The target is a probable anti-sigma factor antagonist from Bdellovibrionales, possibly a single domain of it: MEVKLVLDGDITVVSLSGRIEIEKTQSFKKACLQNFSDRKVVFCMKNLHFVGSSGIQSFFGVLNELNAGSRMSVKIAGLTPDFQRLFSFSECASLEVHESIEGALQSF

The starting design is an 86-residue minibinder: SEEARVAQLRFVAREHAKHAKLILRKAKELGGLDKLIERVEELLRELREAMREGDEEGVRERIEKLSKAIDKLLYRAIDEAEARAQ

Backbone model:
Amino acid sequence: MEVKLVLDGDITVVSLSGRIEIEKTQSFKKACLQNFSDRKVVFCMKNLHFVGSSGIQSFFGVLNELNAGSRMSVKIAGLTPDFQRLFSFSECASLEVHESIEGALQSF
Amino acid sequence: SEEARVAQLRFVAREHAKHAKLILRKAKELGGLDKLIERVEELLRELREAMREGDEEGVRERIEKLSKAIDKLLYRAIDEAEARAQ
């Protein structure tokens, strides 16, 4: 999984691409806490892929935990239709999902 | 290291088990998915046993099988839930 960062004022846009790996979801959480603590963050998931649904659920759980912990303000942008179906069936639906990065940025 | 490898395997197993339990709960509420539910429950029990016995290869094999069974049940459950929402 590859990460690209863009700053937009006090908001960090984190664009994710490649494959979700369940083995790396905890390392991803740790890196986020290290680098984005006390920040507003938009995760763009437009270019992510997955094999098997457990990795995605682990990943959504991480994003939910990051947002719930009061250390980060987390919003999601760019869910594909397949991801949206999985997300809607998950218990992480309290996370804000936007169709575009621009929509997510404006919602802060 | 071997400790790191075993810890990661146990983490992956636990994440699959958590996901399976969530999917099982939602699928049971929908009804009509009994065969797929029984398969996931069987594999979850086998995974738990392999973990208890320290059977690393058995755990890897059961994770692979459980992951496929979870997805089969999940997508059938999503289809059913979407059909009912119409």

The site is mostly helical. On the target, I22, E23 and Q26 form one edge, S53, S54, Q57 and S58 make a polar stretch, and hydrophobic L86 and F89 lie between charged R85 and E91. The binder's helix 1 runs from the I22 edge across the serines to E91, while its helix 3 meets G52 and S53 and covers R85, L86 and F89.

All structures and changes in binding described here are computed, not measured. Each variant carries a substitution in the binder and is compared with the reference, the best design up to that point.

## Position 71: aspartate to leucine

The D71→L variant is predicted to bind more tightly than the starting design. On helix 3, D71 packs against the target's G52 and hydrogen-bonds to S53, whereas leucine only grazes S53. The binder's H19 switches its hydrogen bond from target S53 to S54, and binder A81 takes up contact with F89 as I23 and K26 loosen theirs. Perhaps the aspartate's hydrogen bonds do not repay the cost of stripping water from its charge. L71 is carried forward in the new reference.

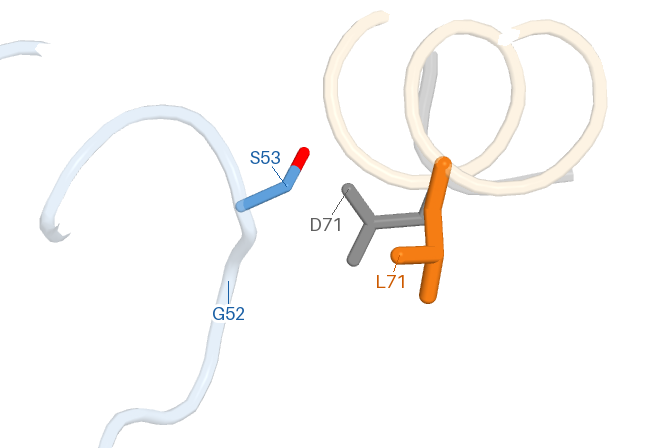
D71→L beside the target's G52 and S53, with the old side chain gray, the new one orange and target residues blue. In every panel, a dashed line is a polar contact in that particular model; the text counts only contacts that most of the models share.

## Position 22: leucine to histidine

The predicted affinity of the L22→H variant sinks far below the reference. L22, on helix 1, rests against the target's E91. Histidine keeps that contact and adds hydrogen bonds to E91 and the F89 backbone, but the binder's K26 loses its salt bridge to E91 and A81 leaves F89. The new bonds seem a poor exchange for the arrangement around leucine.

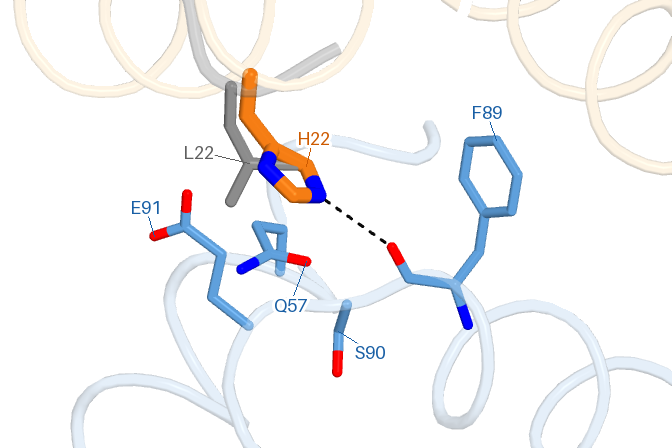
L22→H with the target's Q57, F89, S90 and E91.

## Position 74: leucine to alanine

Modelled engagement of the target wanes sharply with L74→A. L74 reaches from helix 3 to the target's L86 and F89, while alanine makes no lasting contact. The binder's I78 picks up L86, but a methyl group at 74 probably leaves this hydrophobic patch underfilled.

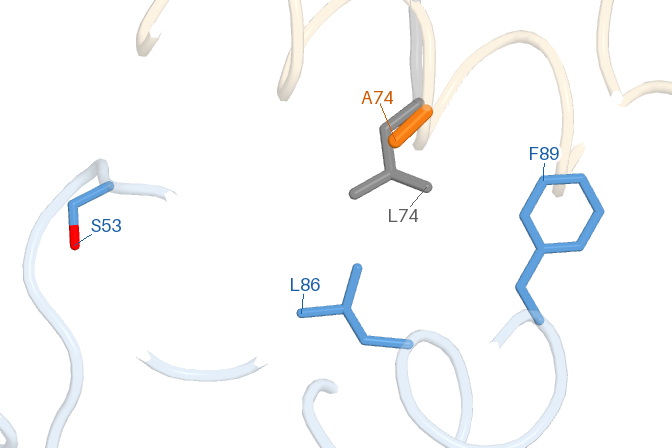
L74→A with the target's S53, L86 and F89.

## Position 78: isoleucine to leucine

When I78→L is introduced, predicted binding improves. Both isomers pack from helix 3 against the target's R85 and F89, and the binder's L22 now also meets target S90. Leucine's greater helix propensity, or a better fit from its different branching, may account for the gain. The reference now carries L71 and L78.

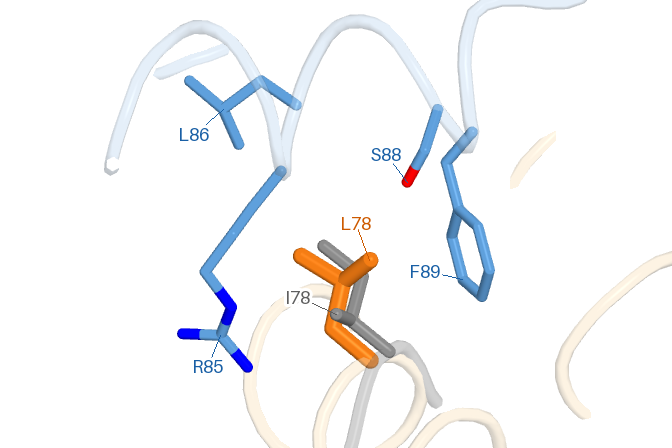
I78→L with the target's R85, L86, S88 and F89.

## Position 15: glutamate to asparagine

With E15→N, computed affinity falls steeply. Either residue at this helix 1 position packs on the target's I22 and hydrogen-bonds to S58, so the contacts do not explain the drop. Asparagine is shorter, uncharged and less comfortable in a helix, any of which could matter.

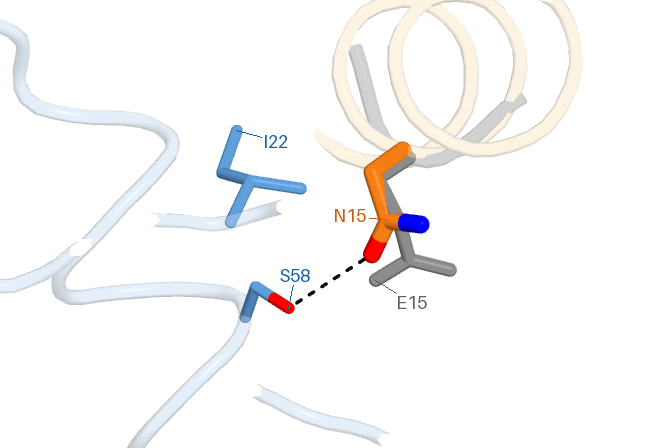
E15→N with the target's I22 and S58.

## Position 8: glutamine to leucine

The Q8→L variant is predicted to be on par with the reference and is not kept. Near the start of helix 1, leucine lies against the target's E23 just as glutamine does. This contact apparently needs no amide and gains nothing from extra hydrophobicity.

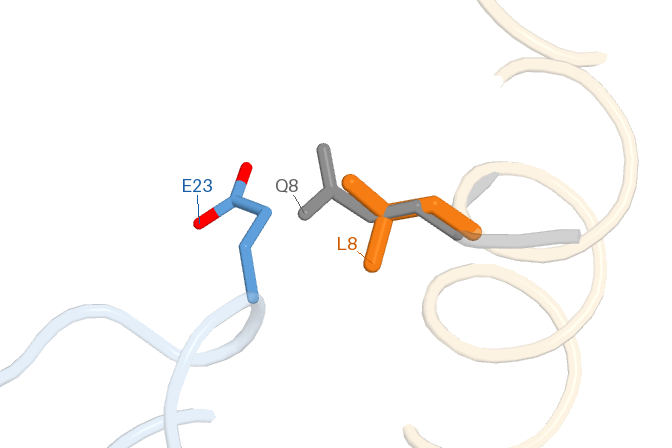
Q8→L beside the target's E23.

## Position 81: alanine to arginine

The A81→R variant's expected affinity stays level with the reference. Arginine preserves alanine's packing from helix 3 onto the target's F89 and adds a hydrogen bond to S88. That bond may earn little because it competes with water and pins down a flexible side chain. Alanine stays.

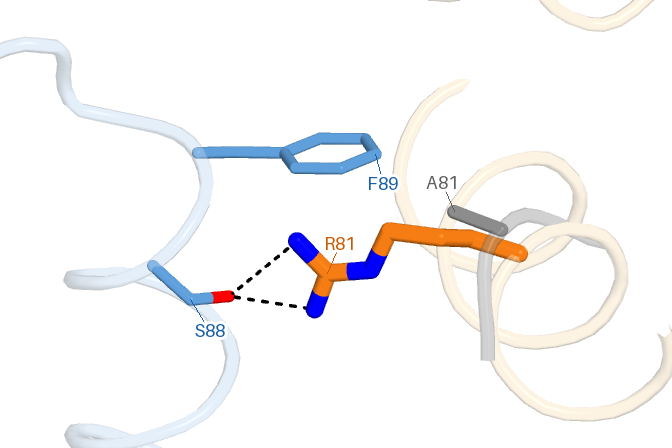
A81→R with the target's S88 and F89.

## Position 25: arginine to aspartate

Predicted engagement of the target weakens with R25→D. R25, on helix 1, forms a salt bridge with the target's E91, and aspartate finds no stable partner. Across the interface, the binder's Y75 also stops packing on target D82. The likeliest cause is the replacement of an attractive charge by a repulsive one near E91.

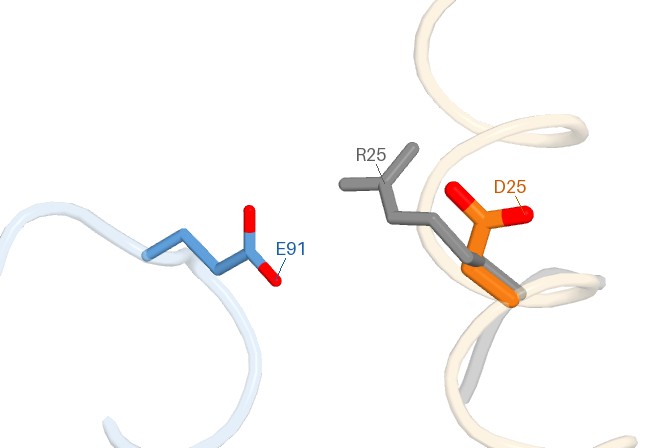
R25→D beside the target's E91.

## Position 23: isoleucine to leucine

Introducing I23→L leaves modelled binding essentially unchanged. From helix 1, isoleucine only brushes the target's F89, while leucine packs against it. However, the binder's L22 and K26 lose their packing on S90 and E91, respectively, which may cancel the benefit. The reference keeps isoleucine.

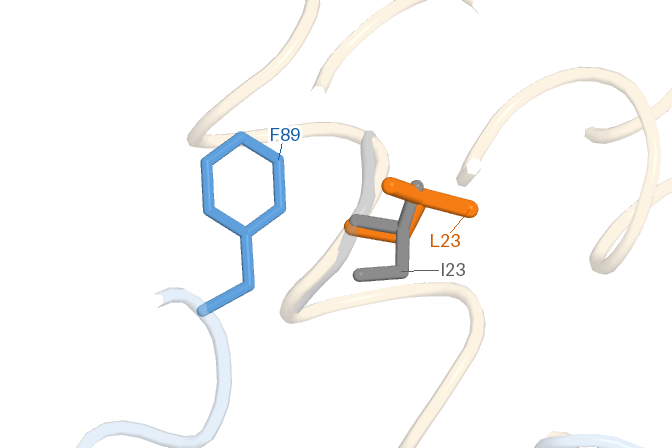
I23→L beside the target's F89.

## Position 74: leucine to isoleucine

Where L74→I is made, predicted affinity drops heavily. Leucine's packing on the target's L86 and F89 gives way to glancing contacts with these residues and S53. Binder I23 gains F89, but L22, Y75 and A81 lose packing on target S90, D82 and F89, respectively. Since the isomers are the same size, the problem is presumably how this particular shape seats helix 3.

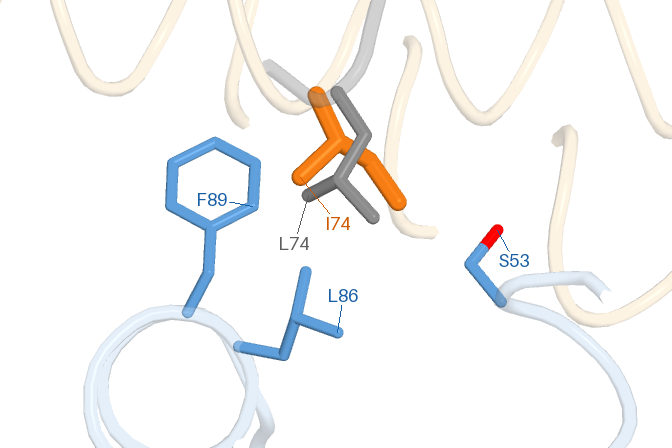
L74→I with the target's S53, L86 and F89.

## Position 70: isoleucine to methionine

The I70→M variant is predicted to bind much more loosely than the reference. Both side chains only skim the target's S53 and S54 from helix 3. The differences lie elsewhere: the binder's H19 gives up its S53 packing and S54 hydrogen bond and bonds to S58 instead, while L22 loses S90 and I23 gains F89. This suggests that I70 acts indirectly, helping to hold H19 in place.

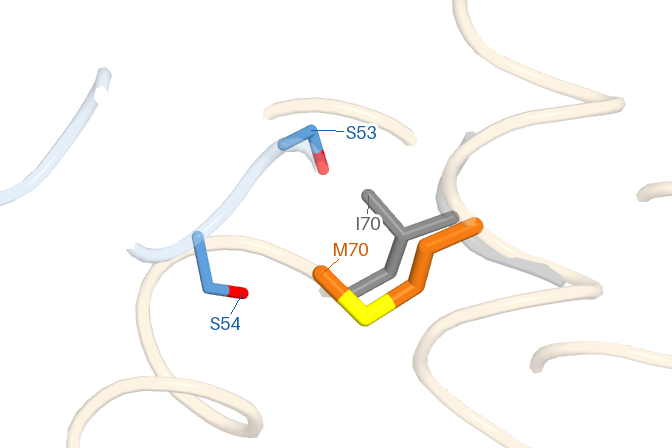
I70→M with the target's S53 and S54.

## Position 78: leucine to glutamate

The L78→E variant's computed affinity lands well below the reference. Glutamate still packs on the target's R85 and F89 and adds a salt bridge to R85. Meanwhile, binder K26 loses its bridge to E91, and binder Y75 lets go of target D82. A carboxylate is probably costly against the F89 ring, and R85 already has acidic partners in the binder's D79 and E82.

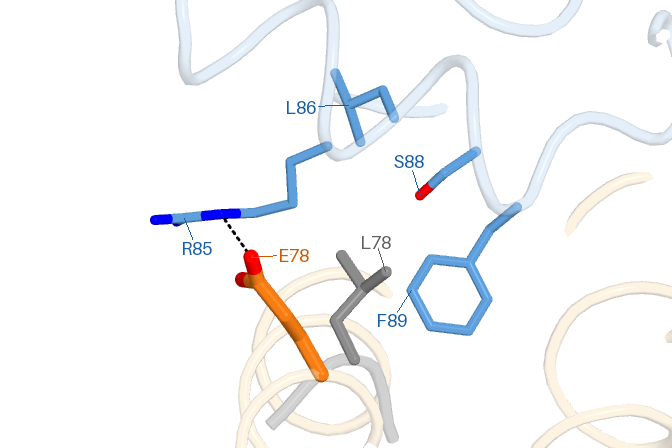
L78→E with the target's R85, L86, S88 and F89.

## Position 22: leucine to tyrosine

Engagement of the target is predicted to decline greatly with L22→Y. Tyrosine retains leucine's packing on the target's S90 and E91 and hydrogen-bonds to the backbone of F89 and E91. As with histidine, the binder's K26 loses its salt bridge and A81 comes off F89, while I23 moves onto it. A polar ring here seems to disturb its neighbors more than its hydrogen bonds can repay.

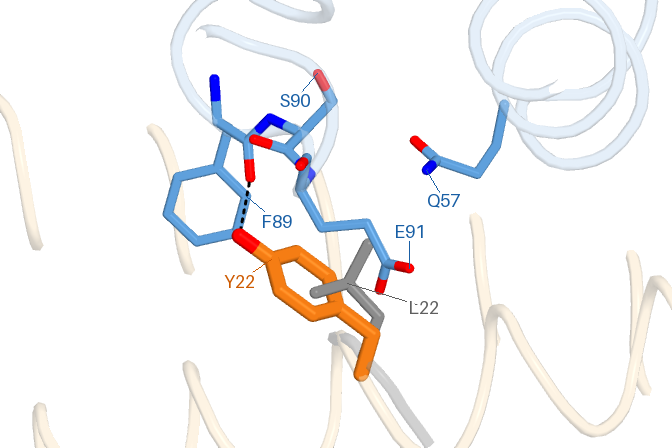
L22→Y with the target's Q57, F89, S90 and E91.

## Position 71: leucine to phenylalanine

When L71→F enters the reference, predicted binding hardly moves, so leucine is retained. The ring makes the same faint contact with the target's S53, and binder Y75 loses its packing on target D82. Two different nonpolar residues doing equally well supports the idea that the earlier gain comes from removing aspartate.

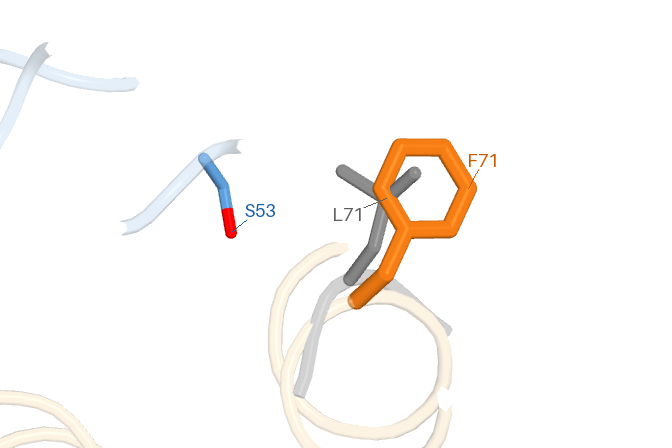
L71→F beside the target's S53.

## Position 19: histidine to glycine

With H19→G, predicted affinity collapses. H19 projects from helix 1 to pack on the target's S53, S54 and Q57 and hydrogen-bond to S54. The glycine variant cannot be placed reliably on the target, so its contacts are uncertain. Removing the side chain plausibly takes away an anchor, and glycine may also destabilize the helix.

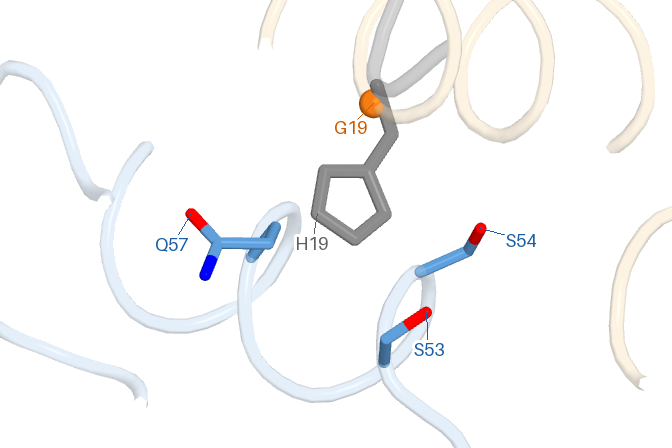
H19→G with the target's S53, S54 and Q57.

## Position 74: leucine to tyrosine

The L74→Y variant is expected to bind far less tightly than the reference. Tyrosine keeps the target's L86 and F89, extends to S53, and hydrogen-bonds to Q57 and the L86 backbone. On helix 1, however, the binder's L22 loses S90 and K26 loses E91, even as H19 and I23 make new contacts. The ring may be too bulky, shifting the binder to make room.

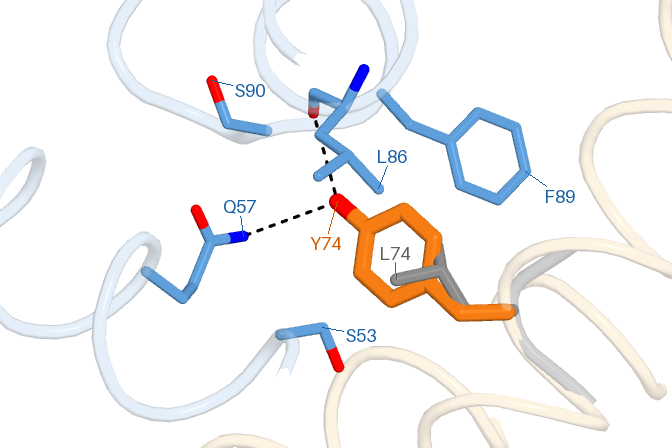
L74→Y with the target's S53, Q57, L86, F89 and S90.

## Position 74: leucine to valine

The L74→V variant's predicted affinity holds level with the reference, which keeps leucine. Valine packs on the target's L86 but no longer on F89. Neither that F89 contact nor the absence of β-branching can therefore be essential here. Firm L86 packing without excess bulk may be what counts, though the contacts do not fully explain why valine manages it and isoleucine does not.

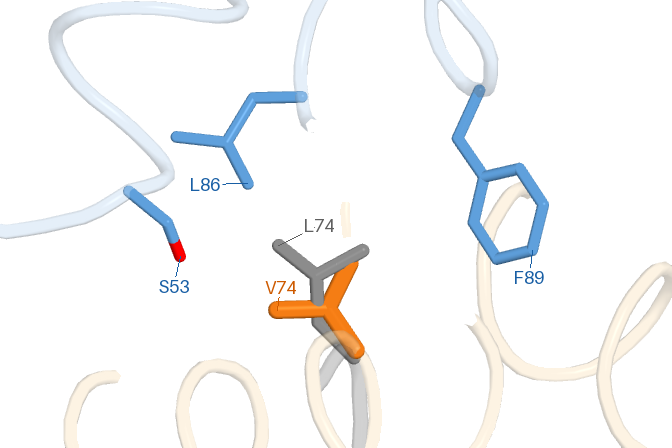
L74→V with the target's S53, L86 and F89.

## Position 26: lysine to histidine

Modelled engagement persists largely unchanged with K26→H. On helix 1, lysine packs on the target's F89 and E91 and forms a salt bridge with the latter. Histidine stays on F89 and hydrogen-bonds to its backbone and to E91. These bonds appear to stand in for the bridge, which suggests that losing it is not the whole reason for the earlier declines. Lysine remains.

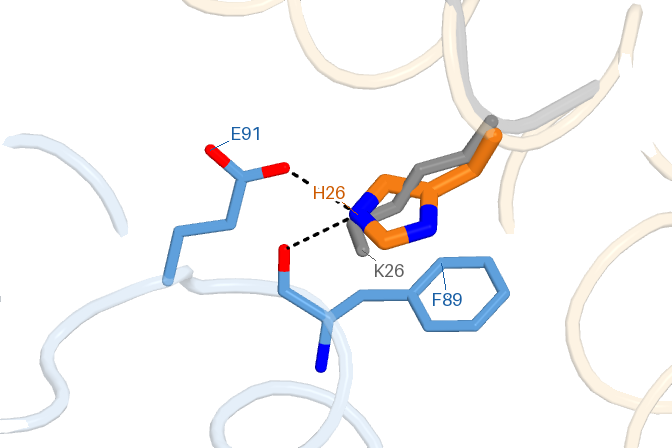
K26→H with the target's F89 and E91.

## The resulting design

The best design overall is D71→L + I78→L, which has a confidently modelled interface and is predicted to bind far better than the start: SEEARVAQLRFVAREHAKHAKLILRKAKELGGLDKLIERVEELLRELREAMREGDEEGVRERIEKLSKAILKLLYRALDEAEARAQ

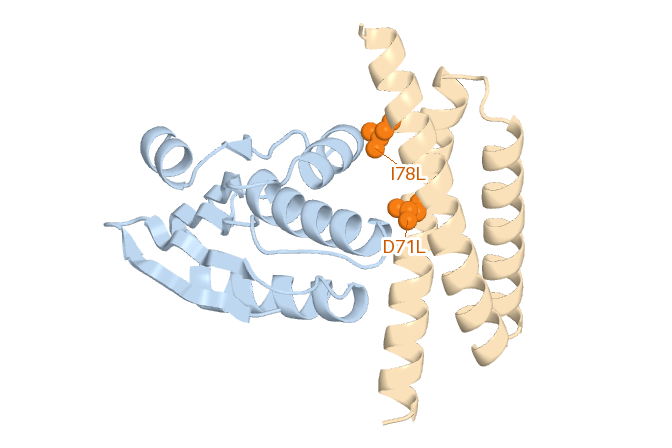
The final complex, with the target pale blue, the binder pale orange and the side chains from D71→L + I78→L as orange spheres.

## What this target wants

The predictions favor compact aliphatic residues over the target's L86 and F89. Binder position 74 takes leucine or valine, but not alanine, isoleucine or tyrosine. Position 78 prefers leucine to isoleucine and fares badly with glutamate, despite the nearby R85.

Along the target's serines, they favor keeping the binder's H19, E15 and I70, although only one alternative is tested for each. Position 71 does better with leucine or phenylalanine than with aspartate. Near the target's E91, position 22 favors leucine over polar rings, position 25 favors arginine over an acid, and position 26 accepts lysine or histidine. Positions 8, 23 and 81 tolerate the substitutions tried without benefit. The binder's F11, V12, H16, Y75, A77, D79 and E82 also meet the target, but their preferences are untested.

Above all, the predictions argue against adding polar contacts at the expense of fit. New hydrogen bonds or salt bridges from binder positions 22, 74 and 78 come with lost contacts elsewhere and much weaker computed binding.